Designing a minibinder for an Aspergillus AflR-like C6 transcription factor

The site on this AflR-like C6 transcription factor poses a problem of mixed chemistry. Leucines and methionines make an oily surface, acidic and basic side chains lie around it, and a strand offers backbone hydrogen bonds. A binder has to displace water from the oily part without stranding polar groups away from their partners.

Target sequence: METEETCQCSMNSLQILTELRNVHTVVELGTILDLVHRVYSQGQTILQCKDCRNHPPSSFVTIPALAEQCLCLFEAICLAYGISRQNTLFDPGALAFEQPLPQFICIRSKVQLGEMEMDEEDSGVLVRMLLSCNLIKLVDLLKALREVLRSLSKDNAQSHRTGPLRTCESSVESTIRRFALFMEQIELISH

Starting binder, 63 residues: MNPRDAKKLKKIIEEPREKYGDPSDVVTLRIGDDDGEVVVAFRIEFDDDDNFTFYYISKVKKK

The two are predicted to dock like this:
Amino acid sequence: METEETCQCSMNSLQILTELRNVHTVVELGTILDLVHRVYSQGQTILQCKDCRNHPPSSFVTIPALAEQCLCLFEAICLAYGISRQNTLFDPGALAFEQPLPQFICIRSKVQLGEMEMDEEDSGVLVRMLLSCNLIKLVDLLKALREVLRSLSKDNAQSHRTGPLRTCESSVESTIRRFALFMEQIELISH
Amino acid sequence: MNPRDAKKLKKIIEEPREKYGDPSDVVTLRIGDDDGEVVVAFRIEFDDDDNFTFYYISKVKKK
Repeated sequence: METEETCQCSMNSLQILTELRNVHTVVELGTILDLVHRVYSQGQTILQCKDCRNHPPSSFVTIPALAEQCLCLFEAICLAYGISRQNTLFDPGALAFEQPLPQFICIRSKVQLGEMEMDEEDSGVLVRMLLSCNLIKLVDLLKALREVLRSLSKDNAQSHRTGPLRTCESSVESTIRRFALFMEQIELISH
Repeated sequence: MNPRDAKKLKKIIEEPREKYGDPSDVVTLRIGDDDGEVVVAFRIEFDDDDNFTFYYISKVKKK
């Protein structure tokens, strides 16, 4: 069973996390969308990797961490495009006492459909739909991870690995709930 | 998905704007400045029931 590290999943996740930490506070929409796509792609790779399933939960824990960083980027998109009216992802008491500094400030990017540059109103429609699509994709990724972790927990019920797997499951559940709350806030404003 | 936004997207894509584009070009969404650091592209695909899907195509770094 002793094998050298044969996959690059943990290293690749750390590279993306490092890029997210090195992103300037002021970031263009295009850069955000590229980073989010890379997080989604990495998550899918991890879920399909046999080595990660044989060495749980090290790479699996990076998925909720990366997804939560994407929420910070999505929050910046919402502010830049006037999408969210409520920034209550945190306890209202904390917001009333001290507003945390935003981690990112999104700069609007040029939006083109074919050769046509979209005006401000149409750009807003497209950005809202892209945001919704990416939120749904990340939630689906997290739910798929949850199912993988549940399956691994059953396969390891008589093993000493149950504790770490349950901790990872709890982290994933927490992240799913944060995404659900974020998406609900957007839906309320869209109504 | 906001129903008003979905209807508006359908209108934007299906009705030609004042300046004609190739219909296949109209379904390619590009985000980023022409001389910016990064341009990302998505393809918008429709099914027969007016549902839309965004597929990531590429990242282009302009220099």

At the start, the binder's helix lies against target M118, D122, V125, L126 and M129. Its first strand pairs with the target backbone at K110, Q112 and G114, while its other strands reach target L33, D34 and L130. All structures and binding effects here are computed with a model, and none is measured. Every change is to the binder, and each variant is compared with the reference, the best design up to that point.

In what direction, if any, would L29Y move predicted binding? It stays about where it is. On the binder's first strand, leucine touches target L113 and L130, whereas tyrosine reaches target L29, L33, V111, L126 and L130. The pose shifts, giving binder K19 salt bridges to target D119 and D122 but costing backbone hydrogen bonds to target Q112 and G114. Gains and losses may cancel, and the starting design remains the reference.

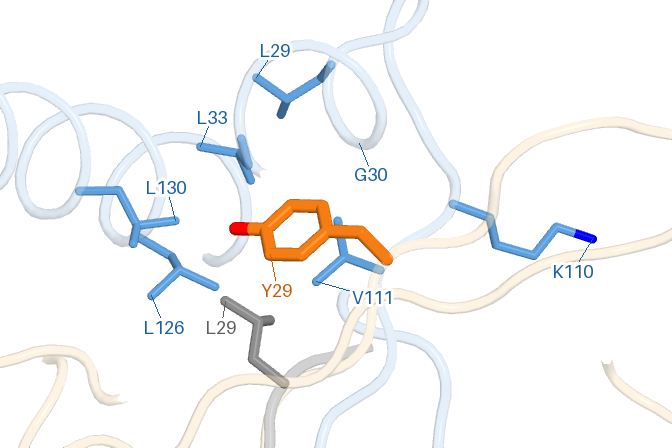
L29Y near target L33, V111, L126 and L130, with the old binder overlaid on the new pose, the old side chain gray, the new one orange and target residues blue. Each close-up shows one of several predicted models, with close polar atoms joined by dashes; the discussion ignores those that don't recur across predictions.

How does L29K affect the computed favourability of binding? It goes down sharply, and the model finds no reliable placement for the binder. Lysine would bring a charge between target L113 and L130, where leucine fits. Since the largely nonpolar tyrosine is tolerated, the cost of burying that charge is a likelier cause than size. Leucine stays.

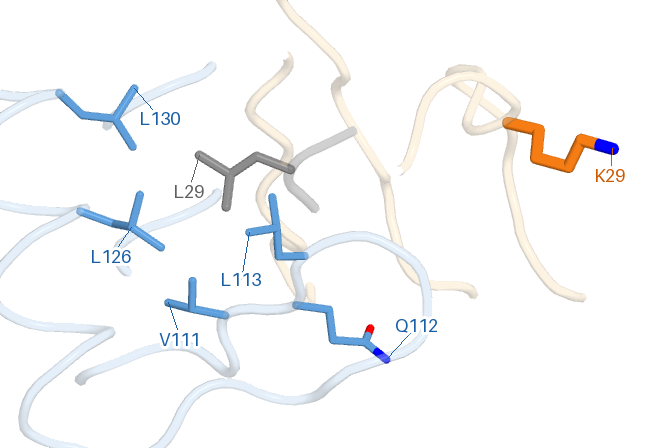
L29K overlaid on the reference pose, near target V111, L113, L126 and L130.

If K8E and I31A were made together, would predicted binding suffer? No, it would roughly hold steady. In the helix, E8 still touches target V125 but loses lysine's salt bridge to E121. On the first strand, A31 meets target G30 in place of isoleucine's partners, target L29 and L33. The pose shifts and strand pairing is partly lost, though new contacts from binder Y20 to target M116 and M118 may compensate. Neither change is kept.

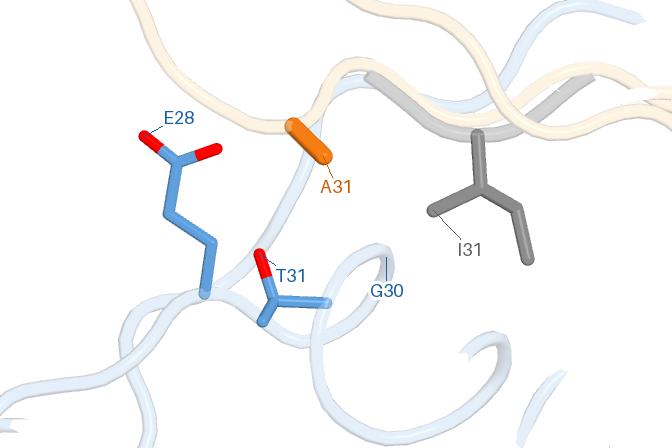
I31A near target E28, G30 and T31, with the old binder overlaid on the new pose.

Would R30S be expected to raise or lower binding relative to the reference? Most likely neither. This first-strand position hydrogen bonds to target Q112 through its backbone, which serine does as readily as arginine. The long side chain appears dispensable, and the reference is unchanged.

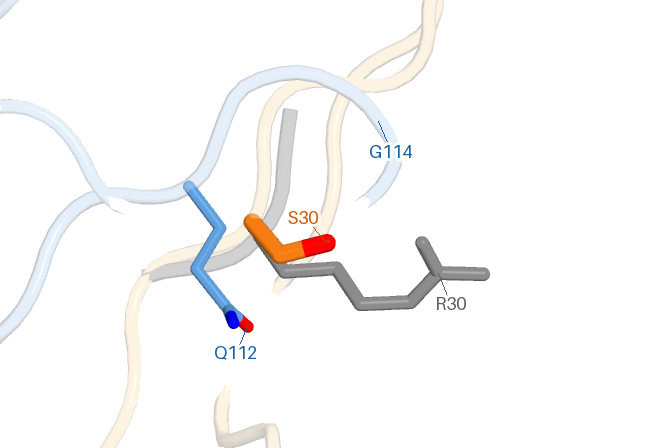
R30S beside target Q112 and G114.

Which way would V26Q, R30T and K59H together move modelled binding? Neither way to speak of. Loop residue V26 only grazes target L113 and G114, and glutamine finds no lasting partner. T30 preserves the backbone bond to target Q112. On the third strand, H59 replaces lysine's salt bridge to target D34 with a hydrogen bond. The main contacts survive in some form, and none of the changes carries forward.

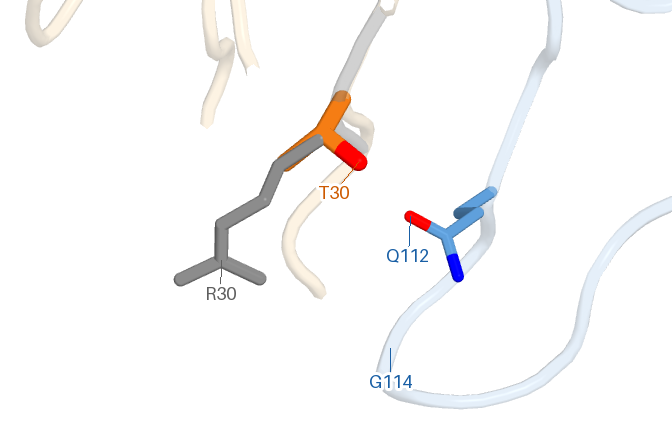
R30T beside target Q112 and G114.

What do L9G and D35L together do to the predicted favourability of binding? It goes up, and this variant becomes the reference. In the helix, leucine rests on target L126 and M129, while glycine only brushes V125 and M129. Loop position 35 has no regular target contact with either side chain. Binder I12 gains target V125 and binder Y20 gains M116, while binder K8 loses its salt bridge to E121. The helix may settle differently, but these contacts do not clearly explain the gain, and neither change can be credited alone.

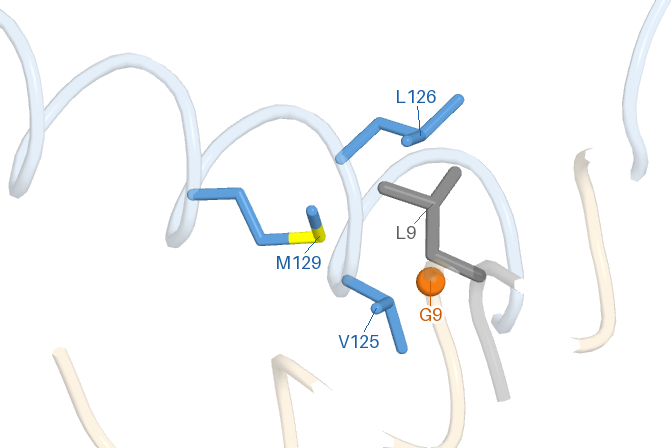
L9G near target V125, L126 and M129.

Would predicted binding suffer from G21Q with V38Q? Yes, severely, and no dependable pose emerges. Binder G21 sits in a loop at the edge of target M116, and V38 on the second strand lies against target G30 and T31. Glutamine could disturb a turn that needs glycine's flexibility, or crowd the close fit of valine with a longer, polar group. Either or both may be responsible, and both are dropped.

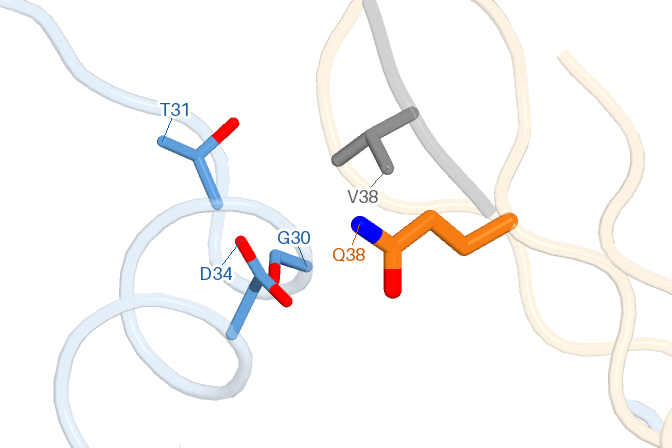
V38Q overlaid on the reference pose, near target G30, T31 and D34.

Should V26I with F42Y be expected to raise or lower binding? Probably neither. In the loop, isoleucine loses valine's contact with target L113. On the second strand, tyrosine covers target L33 and L130 just as phenylalanine does, suggesting that the site can accommodate the added hydroxyl. The reference stands.

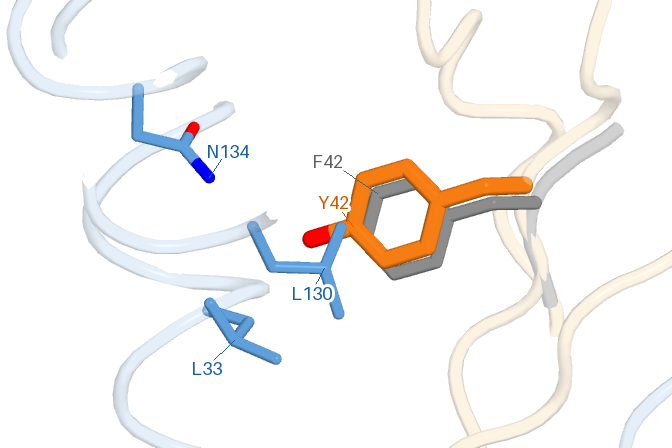
F42Y near target L33, L130 and N134.

In what direction would P16V, R30S and F42Y together move computed binding? Upward, so all three enter the reference. Proline in the helix has no stable target contact, whereas V16 nestles against target L113, M116 and M118. S30 retains the backbone bond to target Q112, and Y42 keeps target L130 but leaves L33. Valine is a plausible source of the gain, since it covers oily surface and the other two changes appear in earlier neutral variants, but no variant isolates it.

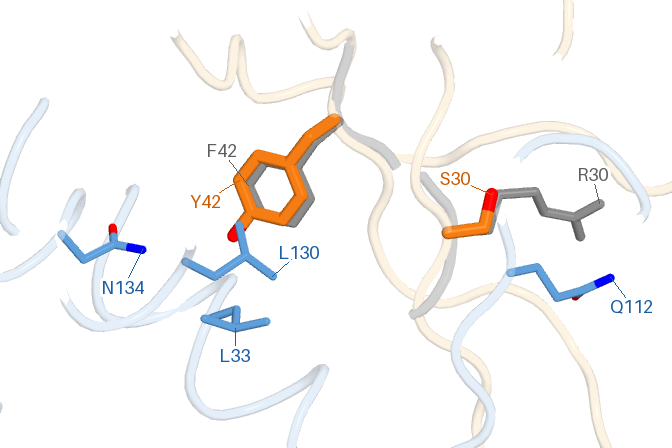
R30S and F42Y near target L33, Q112, L130 and N134.

How is the modelled favourability of binding affected by E15R? It rises, and the change is carried forward. Glutamate at this helix position has no persistent partner on the target, while arginine forms a salt bridge with target D122. With no other change involved, the benefit probably comes from offering a long, positive side chain to an acidic neighbour.

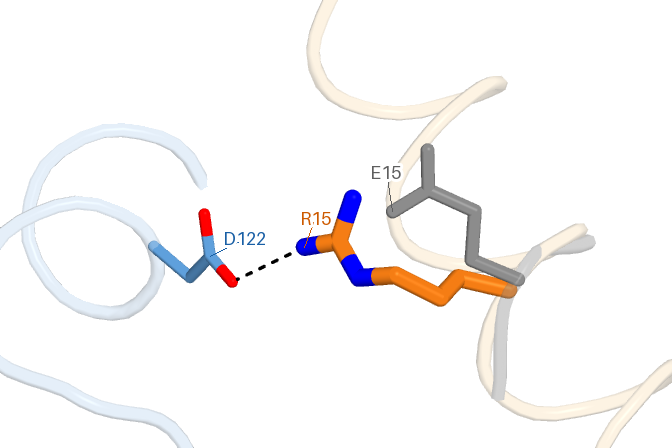
E15R beside target D122.

If Y20F were made, would predicted binding suffer? No, it would stay much the same. Both rings lie against target M116 from the binder's helix, so the tyrosine hydroxyl seems to add little. The reference keeps tyrosine.

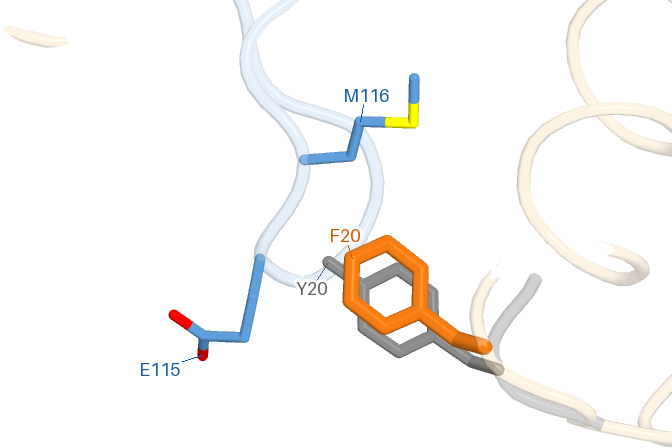
Y20F near target E115 and M116.

Would L29H with Y56M be expected to raise or lower binding? Lower it greatly, with no trustworthy pose to inspect. Histidine puts a polar ring where binder L29 meets target L113 and L130. On the third strand, methionine gives up the hydroxyl with which Y56 can hydrogen bond to target D34, and the ring beside target H37. The result fits a dislike of strongly polar groups at binder position 29, though Y56M may also contribute. Neither is adopted.

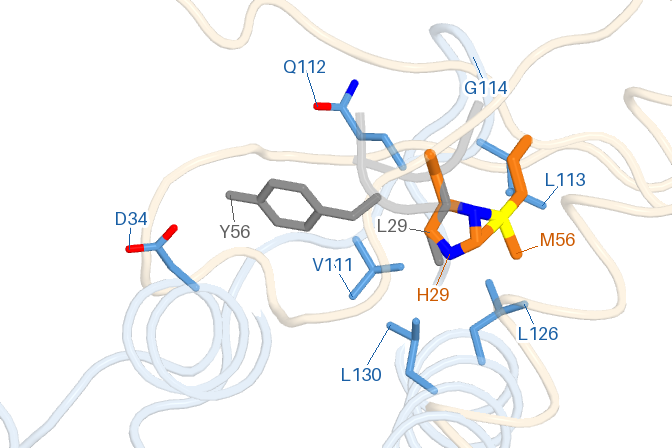
L29H and Y56M overlaid on the reference pose, near target D34, L113, L126 and L130.

Where would I12M, Y20F and V27L together take predicted binding? It stays about level. In the helix, M12 adds target M118 and L126 to isoleucine's contacts with D122 and V125, and F20 touches target E115 as well as M116. On the first strand, however, L27 loses valine's contact with target L113. Broader contact in one place may be offset in another, and the reference is retained.

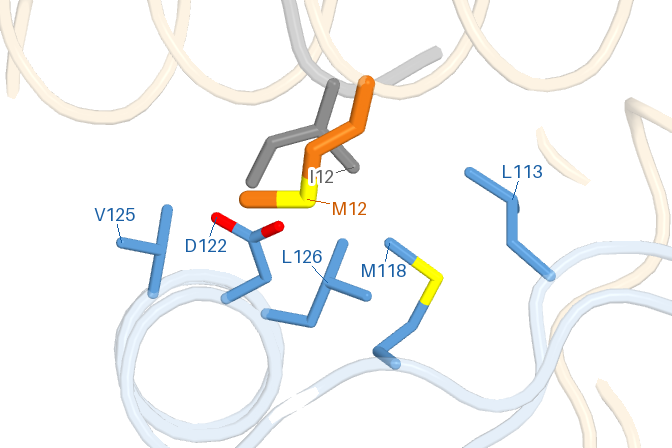
I12M among target L113, M118, D122, V125 and L126.

What happens to the computed favourability of binding with K59I? It goes up, and I59 joins the reference. Isoleucine on the third strand still lies against target D34, but lysine's salt bridge is gone. Meanwhile binder E37 gains contact with target E28, including a backbone hydrogen bond, and binder V40 loses target L33 and D34. An exposed salt bridge can be worth little, and isoleucine suits a strand, which histidine does less well. That could explain the gain, but the contacts alone do not.

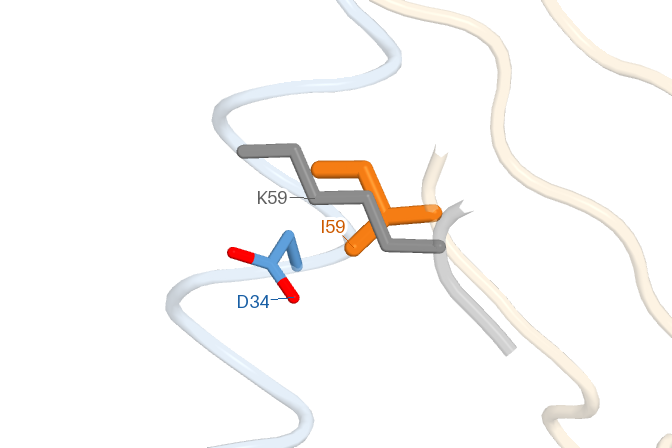
K59I beside target D34.

Would M1Q make predicted binding suffer? No, it would hold about steady. The terminal methionine rests on target M129, while glutamine only skims target S132, C133 and I136. Binder F46 picks up contact with target M129 and binder F52 with C133, perhaps making up the difference. Methionine stays.

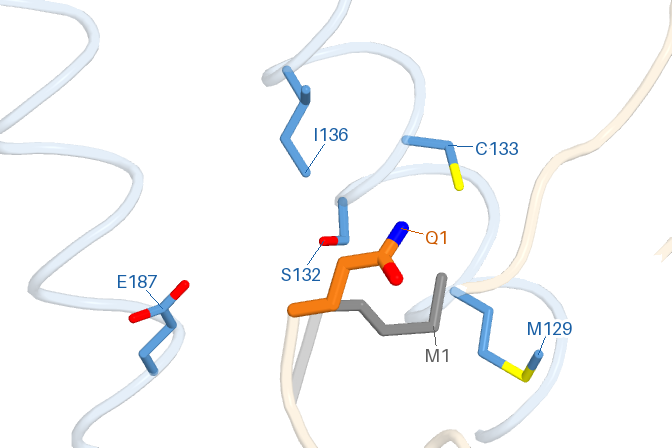
M1Q near target M129, S132, C133 and I136.

Relative to the reference, would D34E be expected to raise or lower binding? Most likely neither. In this binder loop, neither aspartate nor glutamate makes sustained contact with the target, so lengthening the acid offers little to gain or lose. The change is not kept.

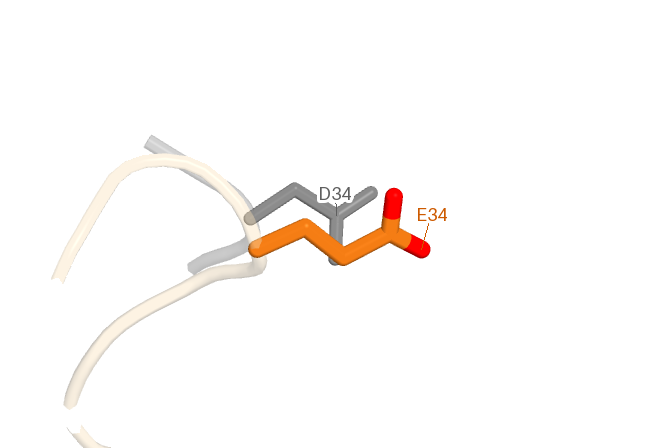
D34E, with no target residue close enough to be drawn.

Which design is best overall? The one carrying L9G, E15R, P16V, R30S, D35L, F42Y and K59I. Its predicted binding is far better than that of the starting design, and its interface is modelled with confidence.

Final binder: MNPRDAKKGKKIIERVREKYGDPSDVVTLSIGDDLGEVVVAYRIEFDDDDNFTFYYISIVKKK

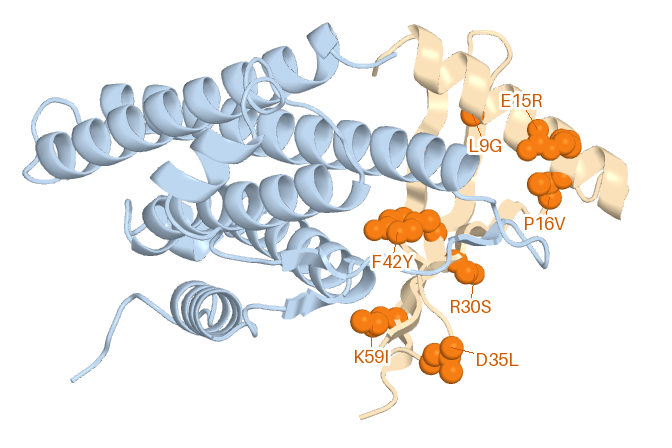
The whole final complex, with the target pale blue, the binder pale orange and side chains that differ from the start shown as orange spheres.

What does this target want from a binder? The predictions favor a nonpolar centre, with binder L29 against target L113 and L130, supported by I31 and aromatic rings at 42 and 54. Binder positions 28, 30 and 32 supply backbone pairing with target G114, Q112 and K110, and position 30 accepts varied side chains. Along the helix, the favored design has I12 on target V125, a small hydrophobic residue at 16 against target L113 and M116, and a ring at 20 on M116. It also pairs binder R15 with target D122 and binder D5 with target R128. Beside target D34, it keeps a hydrogen-bonding tyrosine at 56 and prefers isoleucine to lysine at 59.

The clearest thing to avoid, according to the predictions, is a buried charge at binder position 29. The pairs L29H with Y56M and G21Q with V38Q are also strongly disfavored, although the blame within each is unresolved. More contacts do not guarantee better modelled binding, and neither does keeping every salt bridge.